Nanobody loops against the TEM1 transcription repressor: a mutation-by-mutation walkthrough

The target is the AP2/ERF and B3 domain-containing transcription repressor TEM1, from Pentapetalae.

Target sequence: SSSVVLDSENGVETESRKLPSSKYKGVVPQPNGRWGAQIYEKHQRVWLGTFNEEEEAASSYDIAVRRFRGRDAVTNFKSQVDGNDAESAFLDAHSKAEIVDMLRKHTYADEFEQSRRKFVNG

Starting nanobody sequence: QVQLVESGGGLVQPGGSLRLSCVDSRSISSLRTHNWYRQAPGKERELVAALKYFGSPNYADSVKGRFTISRDNAKNTVYLQMRDLKPEDTAVYYCNLSFGNSPKGSPWGQGTQVTVSS

Structures and binding outcomes alike are computed from modelled complexes of the two chains; none of this was measured.

1. The first step makes two mutations in the nanobody, S29N and F54E. Within the binder, this pair is predicted to decrease affinity for the target by a wide margin, so the start remains the running best. (Residues are counted straight along each chain, not by an antibody scheme.) In the start, Ser29 in the first loop (CDR1) hydrogen-bonds to the target's Glu56 and rests against it, while Phe54 in the second loop (CDR2) lies against the target's Glu87 and Phe112. With both replaced, the model no longer settles on a trustworthy placement. A likely reason is charge: Glu54 would put an acid where an aromatic ring had sat, close to the target's own Glu87. S29N came along, so its share is unknown.

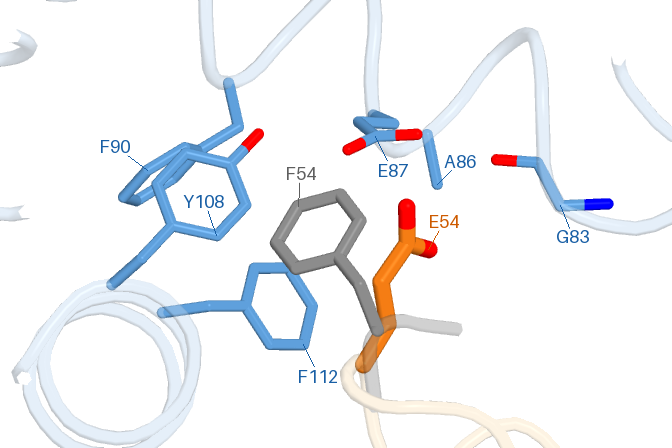
Close-up of F54E laid onto the earlier design's pose, with the old side chain in gray, the new one in orange and target residues including Glu87 and Phe112 in blue. Here and below, any dashes link polar atoms that lie close in one sampled model; some don't hold up in repeat predictions, and the text doesn't count them.

2. Next come R26H in CDR1 and N58K in CDR2. Swapped into the running best, they are predicted to impair binding to the target severely, and neither is kept. Arg26 forms a salt bridge with the target's Glu53; Asn58 has no lasting contact with the target. The altered binder gets no dependable pose, so there are no new contacts to read. Histidine is usually mostly neutral near physiological pH, which probably makes it a poorer partner for Glu53 than arginine. What Lys58 contributes can't be separated out.

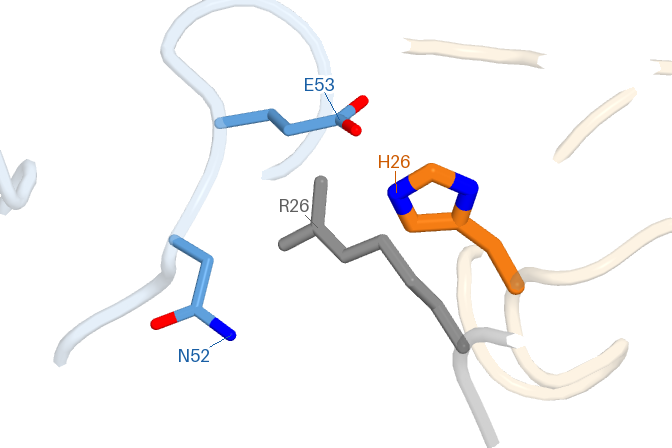
Close-up of R26H, with the target's Asn52 and Glu53 drawn.

3. The binder is now altered by K52R in CDR2 and N101G in the third loop (CDR3). Its grip on the target is predicted to be much loosened, and the running best stands. Lys52 lies against the target's Gln80, and Asn101 makes only light contact with a stretch from Phe77 to Gln80, plus Ser59. The model can't place the new pair with confidence. K52R keeps the positive charge, while N101G removes a whole side chain, so the loss of Asn101 may matter more, but the two were never tested apart.

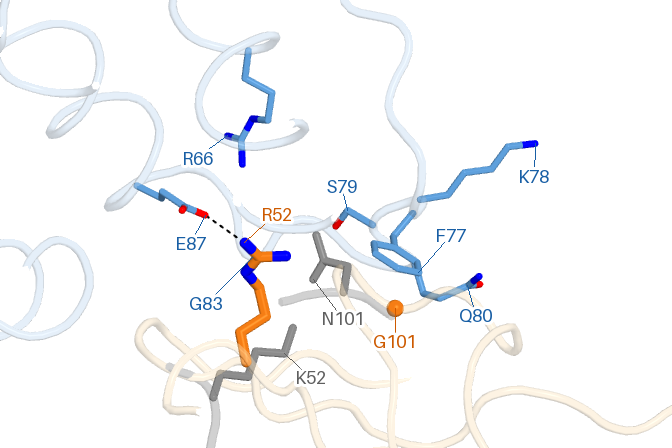
Close-up of K52R and N101G, with target residues including Phe77, Lys78, Ser79 and Gln80 drawn.

4. Note on F99Y with N101Y, both in CDR3: predicted binding goes down, and far down, so both are dropped. Phe99 sits among the target's Glu53, Glu55 and Glu56, and its backbone hydrogen-bonds to Ser59. Asn101 touches the neighbouring surface only lightly. The mutated loop has no reliable modelled position. F99Y is a small change, adding one hydroxyl, whereas N101Y puts a large ring in place of a modest polar side chain. Crowding at 101 is a reasonable guess, though no more than that.

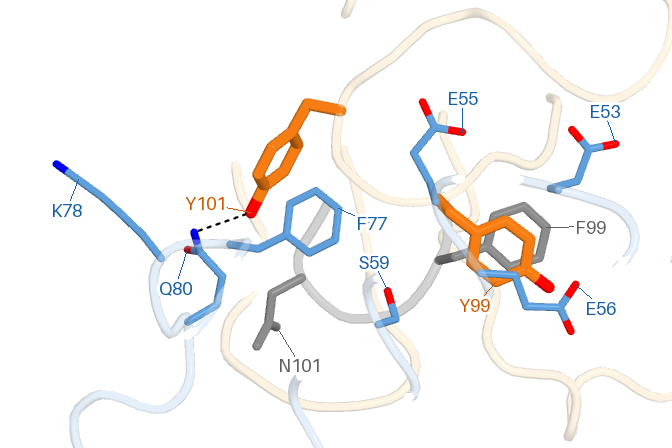
Close-up of F99Y and N101Y, with target residues including Glu53, Glu55, Glu56 and Ser59 drawn.

5. This step introduces L31Y in CDR1 and G100Q in CDR3. When introduced into this binder, the two are predicted to impair binding to the target heavily, and the start is still the running best. Leu31 nestles against the target's Ser60, Ile63 and Tyr108; Gly100 just grazes Ser59. Neither replacement can be placed with any assurance. Both are bulkier than what they replace, and Tyr31 also brings a polar hydroxyl towards a partly greasy patch, so poor fit is the plausible reading. Which of the two does the harm is open.

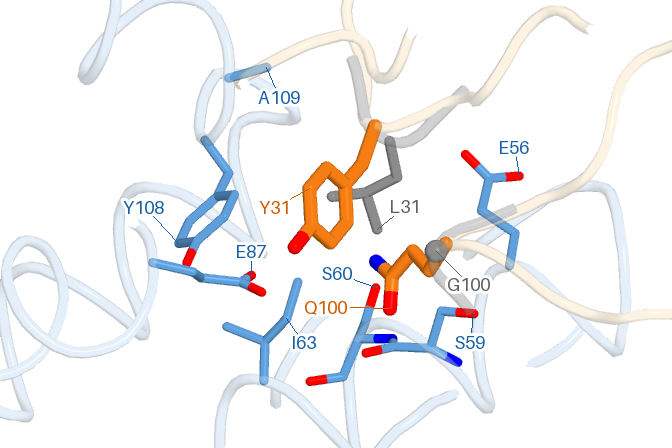
Close-up of L31Y and G100Q laid onto the earlier design's pose, with target residues including Ser60, Ile63 and Tyr108 drawn.

6. Here the mutations are S29P in CDR1 and F54W in CDR2. The binder carrying them should bind the target less avidly than the running best, a clear drop in the prediction but not a collapse. This time the new contacts can be read. Ser29 gives up its hydrogen bond to the target's Glu56, and Pro29 merely brushes His106. Trp54 still reaches Phe112 but trades Glu87 for Gln80, Asp82 and Gly83. Proline's side chain can't hydrogen-bond, which may explain part of the loss; the larger ring at 54 evidently doesn't make up for it.

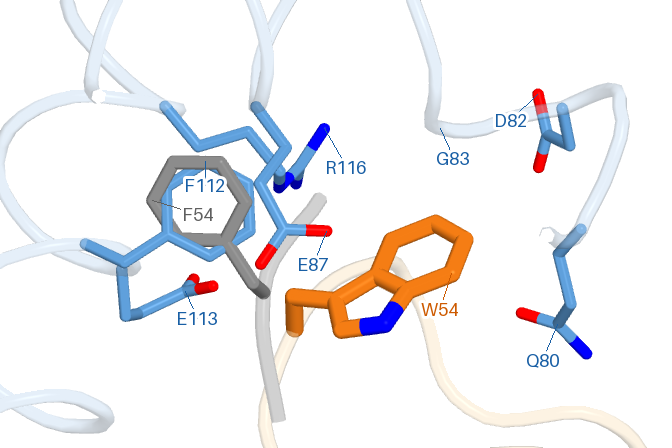
Close-up of F54W, with target residues including Gln80, Asp82, Gly83 and Phe112 drawn.

7. Two neighbours in CDR3 change together, N101Y and S102K. Within the binder, this is predicted to decrease affinity for the target by a wide margin, and the start stays in place. Ser102 is tucked against the target's Glu55 and Phe77, next to the light contacts of Asn101. Afterwards the pose is too uncertain to interpret. A lysine near Glu55 might look attractive on charge alone, yet the pair fails, so the added bulk of two long side chains is the likelier trouble.

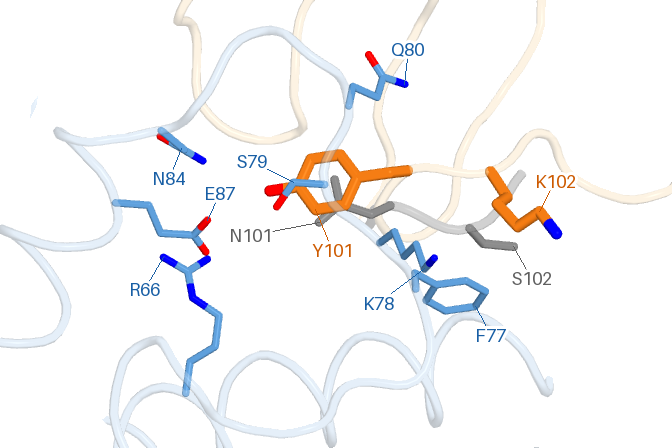
Close-up of N101Y and S102K, with target residues including Phe77, Lys78, Ser79 and Gln80 drawn.

8. S29N returns, this time with Y53I in CDR2. Swapped into the running best, the pair is predicted to impair binding to the target badly, and it isn't carried forward. Tyr53 does two jobs in the start: it lies against the target's Ile63, Glu87 and Tyr108, and it hydrogen-bonds to Glu87. The new version has no credible pose. Isoleucine is greasy but has no polar group to offer Glu87, a likely cost. S29N again shares the blame, since it has not been seen alone.

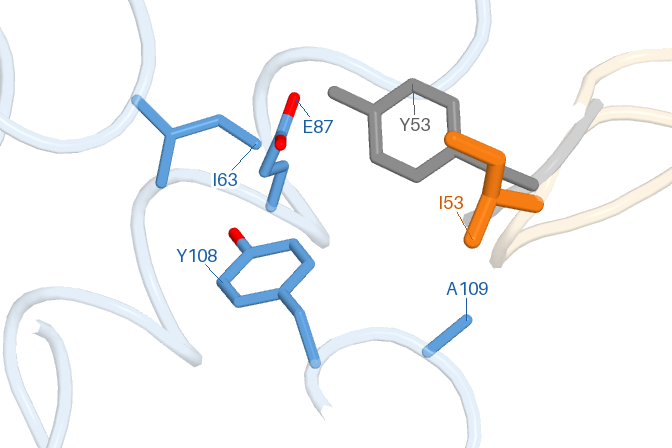
Close-up of Y53I laid onto the earlier design's pose, with the target's Ile63, Glu87, Tyr108 and Ala109 drawn.

9. The binder is altered by S30T in CDR1 and K104R in CDR3. Its grip on the target is predicted to be loosened, plainly though not drastically, so neither mutation is kept. Much survives: Thr30 still hydrogen-bonds to the backbone of the target's His106, and now to that of Ala109, and Arg104 keeps the salt bridge with Glu55. The binder's Val2 even gains contact with Glu53. On the other side, Arg104 comes near the target's Lys23, and that repulsion between like charges is a possible reason for the drop.

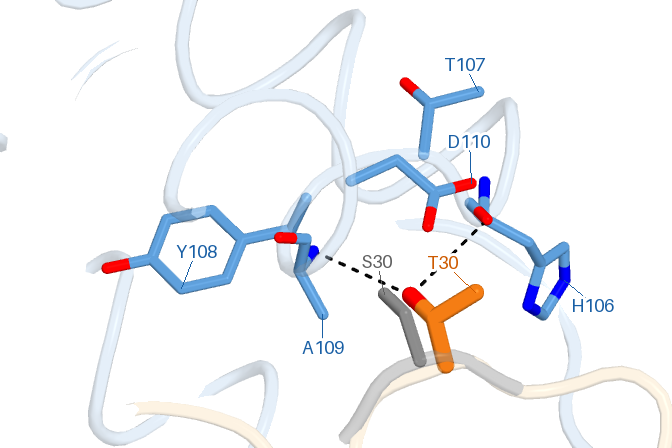
Close-up of S30T, with the target's His106 to Asp110 drawn.

10. Note on I28S in CDR1 with N58E in CDR2: predicted binding goes up, clearly. Both mutations are carried forward, and the start plus these two becomes the running best. The contacts don't explain it. Ile28 only skims the target's His106, and Ser28 has no steady contact at all; position 58 has none before or after. The gain belongs to the pair, and its cause is unclear. The lysine tried at 58 in step 2 came with the loss of Arg26, so the two steps don't give a clean comparison of charge there.

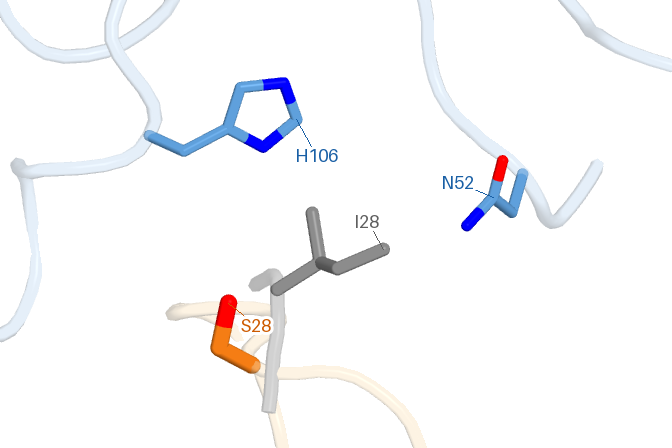
Close-up of I28S, with the target's Asn52 and His106 drawn.

11. On the new background come S29Y in CDR1 and K52L in CDR2. When introduced into this binder, they are predicted to improve binding to the target clearly, and both are carried forward. Tyr29 loses Ser29's hydrogen bond to the target's Glu56 and finds no steady replacement. Leu52 lightly touches Gln80, where Lys52 had no lasting contact in this background. The bigger shift is next door: Phe54 now lies against Arg116, and its backbone hydrogen-bonds to it, while Tyr53 lets go of Ile63. The new Arg116 contacts may account for the gain, but which mutation brings them about isn't shown.

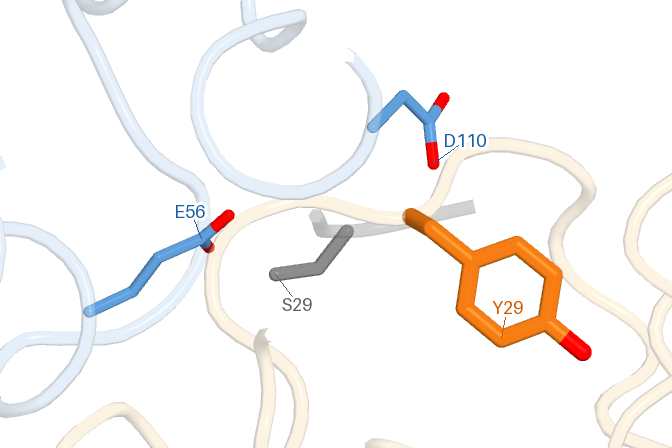
Close-up of S29Y, with the target's Glu56 and Asp110 drawn.

12. S30T is tried again, now with Y53H. The binder with both should bind the target far less avidly than the running best, which is unchanged. In the current model Ser30 hydrogen-bonds to the target's Glu56 and rests on His106, and Tyr53 hydrogen-bonds to Glu87 while lying against it and Ala109. The mutant can't be docked convincingly. Histidine can hydrogen-bond too, but its ring is smaller than tyrosine's, so lost reach is a fair suspicion. Thr30 gave a readable pose in step 9, though in a weaker design.

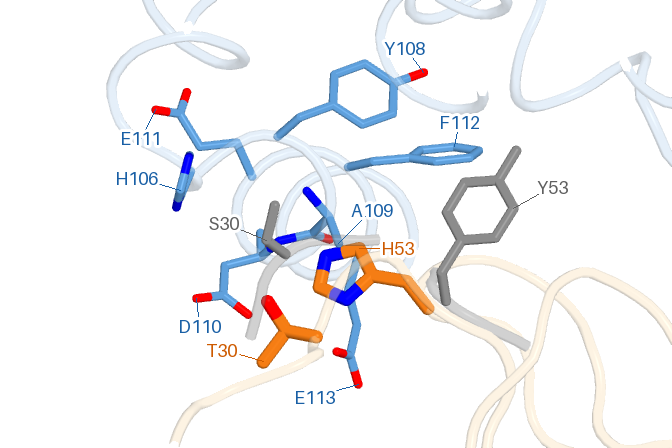
Close-up of S30T and Y53H laid onto the earlier design's pose, with target residues including His106, Ala109 and Phe112 drawn.

13. Position 53 changes once more, with Y53D in CDR2 alongside G100L in CDR3. Within the binder, this pair is predicted to decrease affinity for the target by a wide margin, and it is left behind. Tyr53 loses its place against the target's Glu87 and Ala109, and Gly100 its slight touch on Ser59; what replaces them is not resolved. Aspartate is small and negatively charged, a poor prospect beside Glu87. Leu100 adds bulk where there was no side chain, so it can't be cleared either.

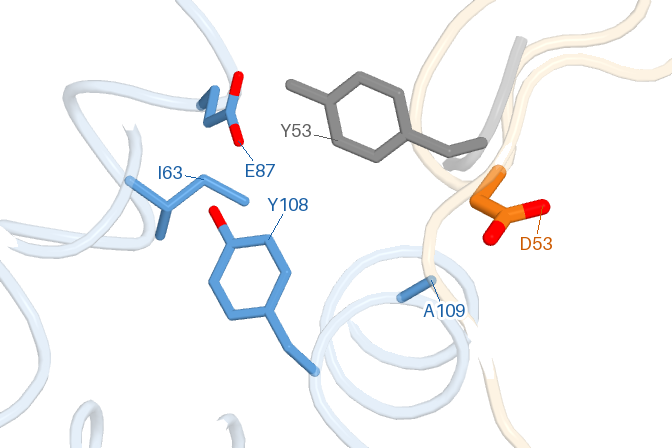
Close-up of Y53D laid onto the earlier design's pose, with the target's Ile63, Glu87, Tyr108 and Ala109 drawn.

14. This step combines L31F in CDR1 with Y53H in CDR2. Swapped into the running best, the two are predicted to impair binding to the target severely, so Leu31 and Tyr53 stay. Leu31 is well buried against the target's Ser59, Ser60, Ile63 and Tyr108. Phenylalanine is just as greasy but larger and flatter, and like the tyrosine of step 5 it may not fit the space leucine fills. His53 is present again, however, and the model offers no firm pose that would divide the loss between them.

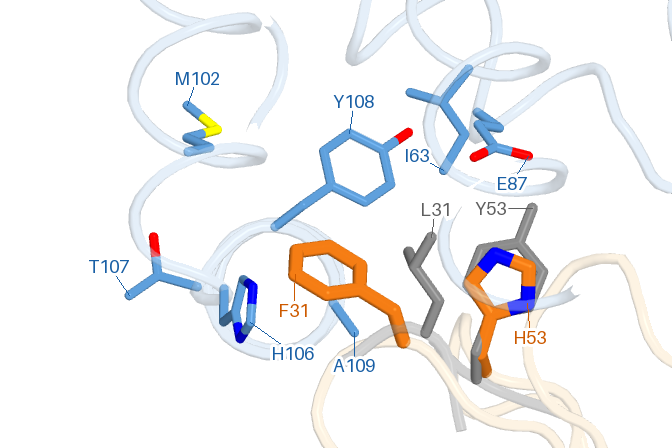
Close-up of L31F and Y53H laid onto the earlier design's pose, with target residues including Ile63, Glu87, Tyr108 and Ala109 drawn.

15. The binder is altered by Y53N and S56Y, both in CDR2. Its grip on the target is predicted to be greatly loosened, and the running best holds. Asparagine keeps a polar group near the target's Glu87 but lacks tyrosine's ring, which would lie against Glu87 and Ala109. Ser56 makes only passing contact with Arg116, and Tyr56 is far larger. No dependable arrangement emerges for the pair. The missing ring at 53 is the likelier culprit, given what that residue does, but this step doesn't prove it.

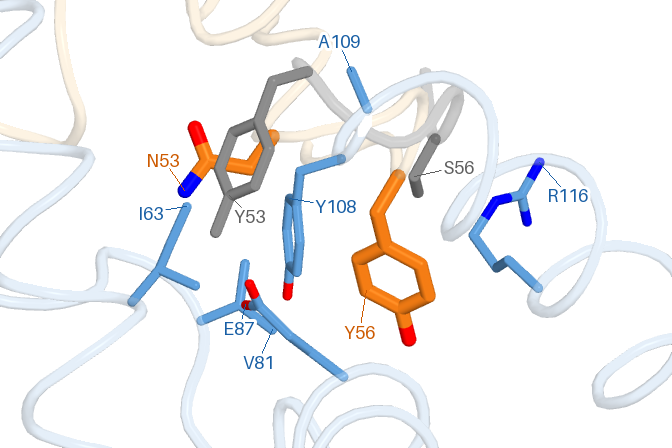
Close-up of Y53N and S56Y, with target residues including Glu87, Ala109 and Arg116 drawn.

16. Note on R26Y in CDR1 with S102V in CDR3: predicted binding goes down steeply, and neither is kept. Arg26 holds its salt bridge with the target's Glu53, and Ser102 sits against Glu55 and Phe77. Tyrosine carries no positive charge, so the salt bridge can't form, which is probably a real cost and agrees with the histidine result in step 2. Val102 is bulkier than serine and has no hydroxyl. With the pose unsettled, its contribution remains unknown.

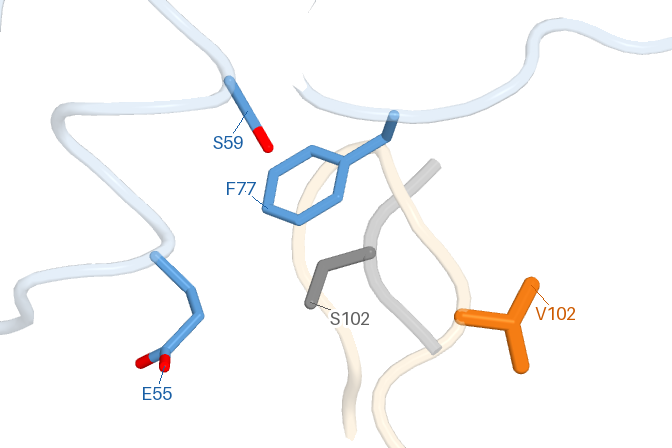
Close-up of S102V laid onto the earlier design's pose, with the target's Glu55, Ser59 and Phe77 drawn.

17. The mutations here are Y29N in CDR1 and F54Y in CDR2. When introduced into this binder, they are predicted to improve binding to the target clearly, and both are carried forward. Asn29 rests against the target's Glu56, where Tyr29 had no steady contact. Tyr54 keeps everything Phe54 had, namely Phe112, Arg116 and the backbone hydrogen bond to Arg116, and adds a hydrogen bond to Asn84. Leu31 loses touch with Tyr108. A ring that stays put while gaining a polar group is a sensible reason for the gain, though Asn29 may share in it.

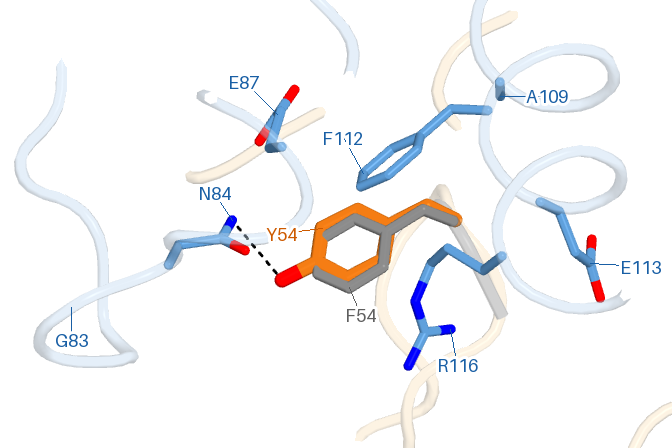
Close-up of F54Y, with target residues including Asn84, Phe112 and Arg116 drawn.

The overall best is therefore the start plus I28S, S29N, K52L, F54Y and N58E, predicted to bind far better than the start.

Sequence of the overall best design: QVQLVESGGGLVQPGGSLRLSCVDSRSSNSLRTHNWYRQAPGKERELVAALLYYGSPEYADSVKGRFTISRDNAKNTVYLQMRDLKPEDTAVYYCNLSFGNSPKGSPWGQGTQVTVSS

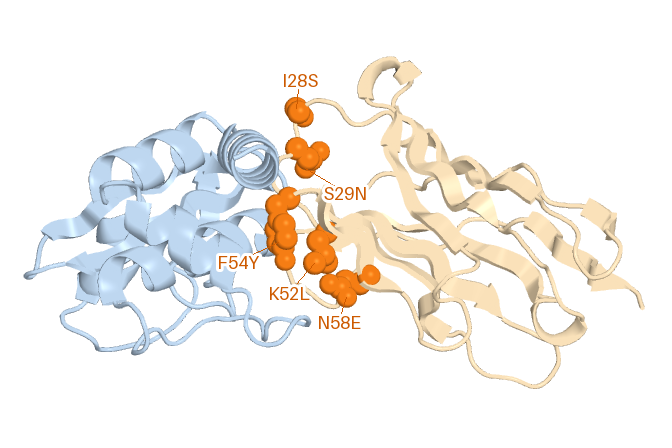
The whole final complex, with the target in pale blue, the binder in pale orange and the side chains that differ from the start as orange spheres.

What this target wants from a binder, as far as the predictions go, is a set of well-matched loops. On the acidic side, they favor positive charge: Arg26 facing the target's Glu53 and Lys104 facing Glu55. Histidine and tyrosine at 26 both went with heavy losses, and arginine at 104 kept its salt bridge in a weaker design. Between these, Phe99 covers Glu53, Glu55 and Glu56; only tyrosine was tried there, with a partner, so its strictness is uncertain.

In CDR2, the predictions favor tyrosine at both 53 and 54. Tyr53 pairs with Glu87, and isoleucine, histidine, aspartate and asparagine all failed there, always in company. At 54, an aromatic ring against Phe112 and Arg116 with a hydroxyl for Asn84 looks best; the acid and the larger tryptophan both came with losses. Leucine at 52 and glutamate at 58 sit in the best design, but their separate worth is unproven.

Leu31 suits the pocket by Ser59, Ser60 and Ile63, and larger aromatics there are best avoided. Position 29 depends on its surroundings: asparagine appears in two failures and in the best design. Small or modest side chains are the safer choice at 100, 101 and 102, beside Ser59, Phe77 and Ser79, since every bulkier replacement came with a large predicted loss. Trimming 101 to glycine did too. Because mutations came in pairs, these are leanings to test one at a time.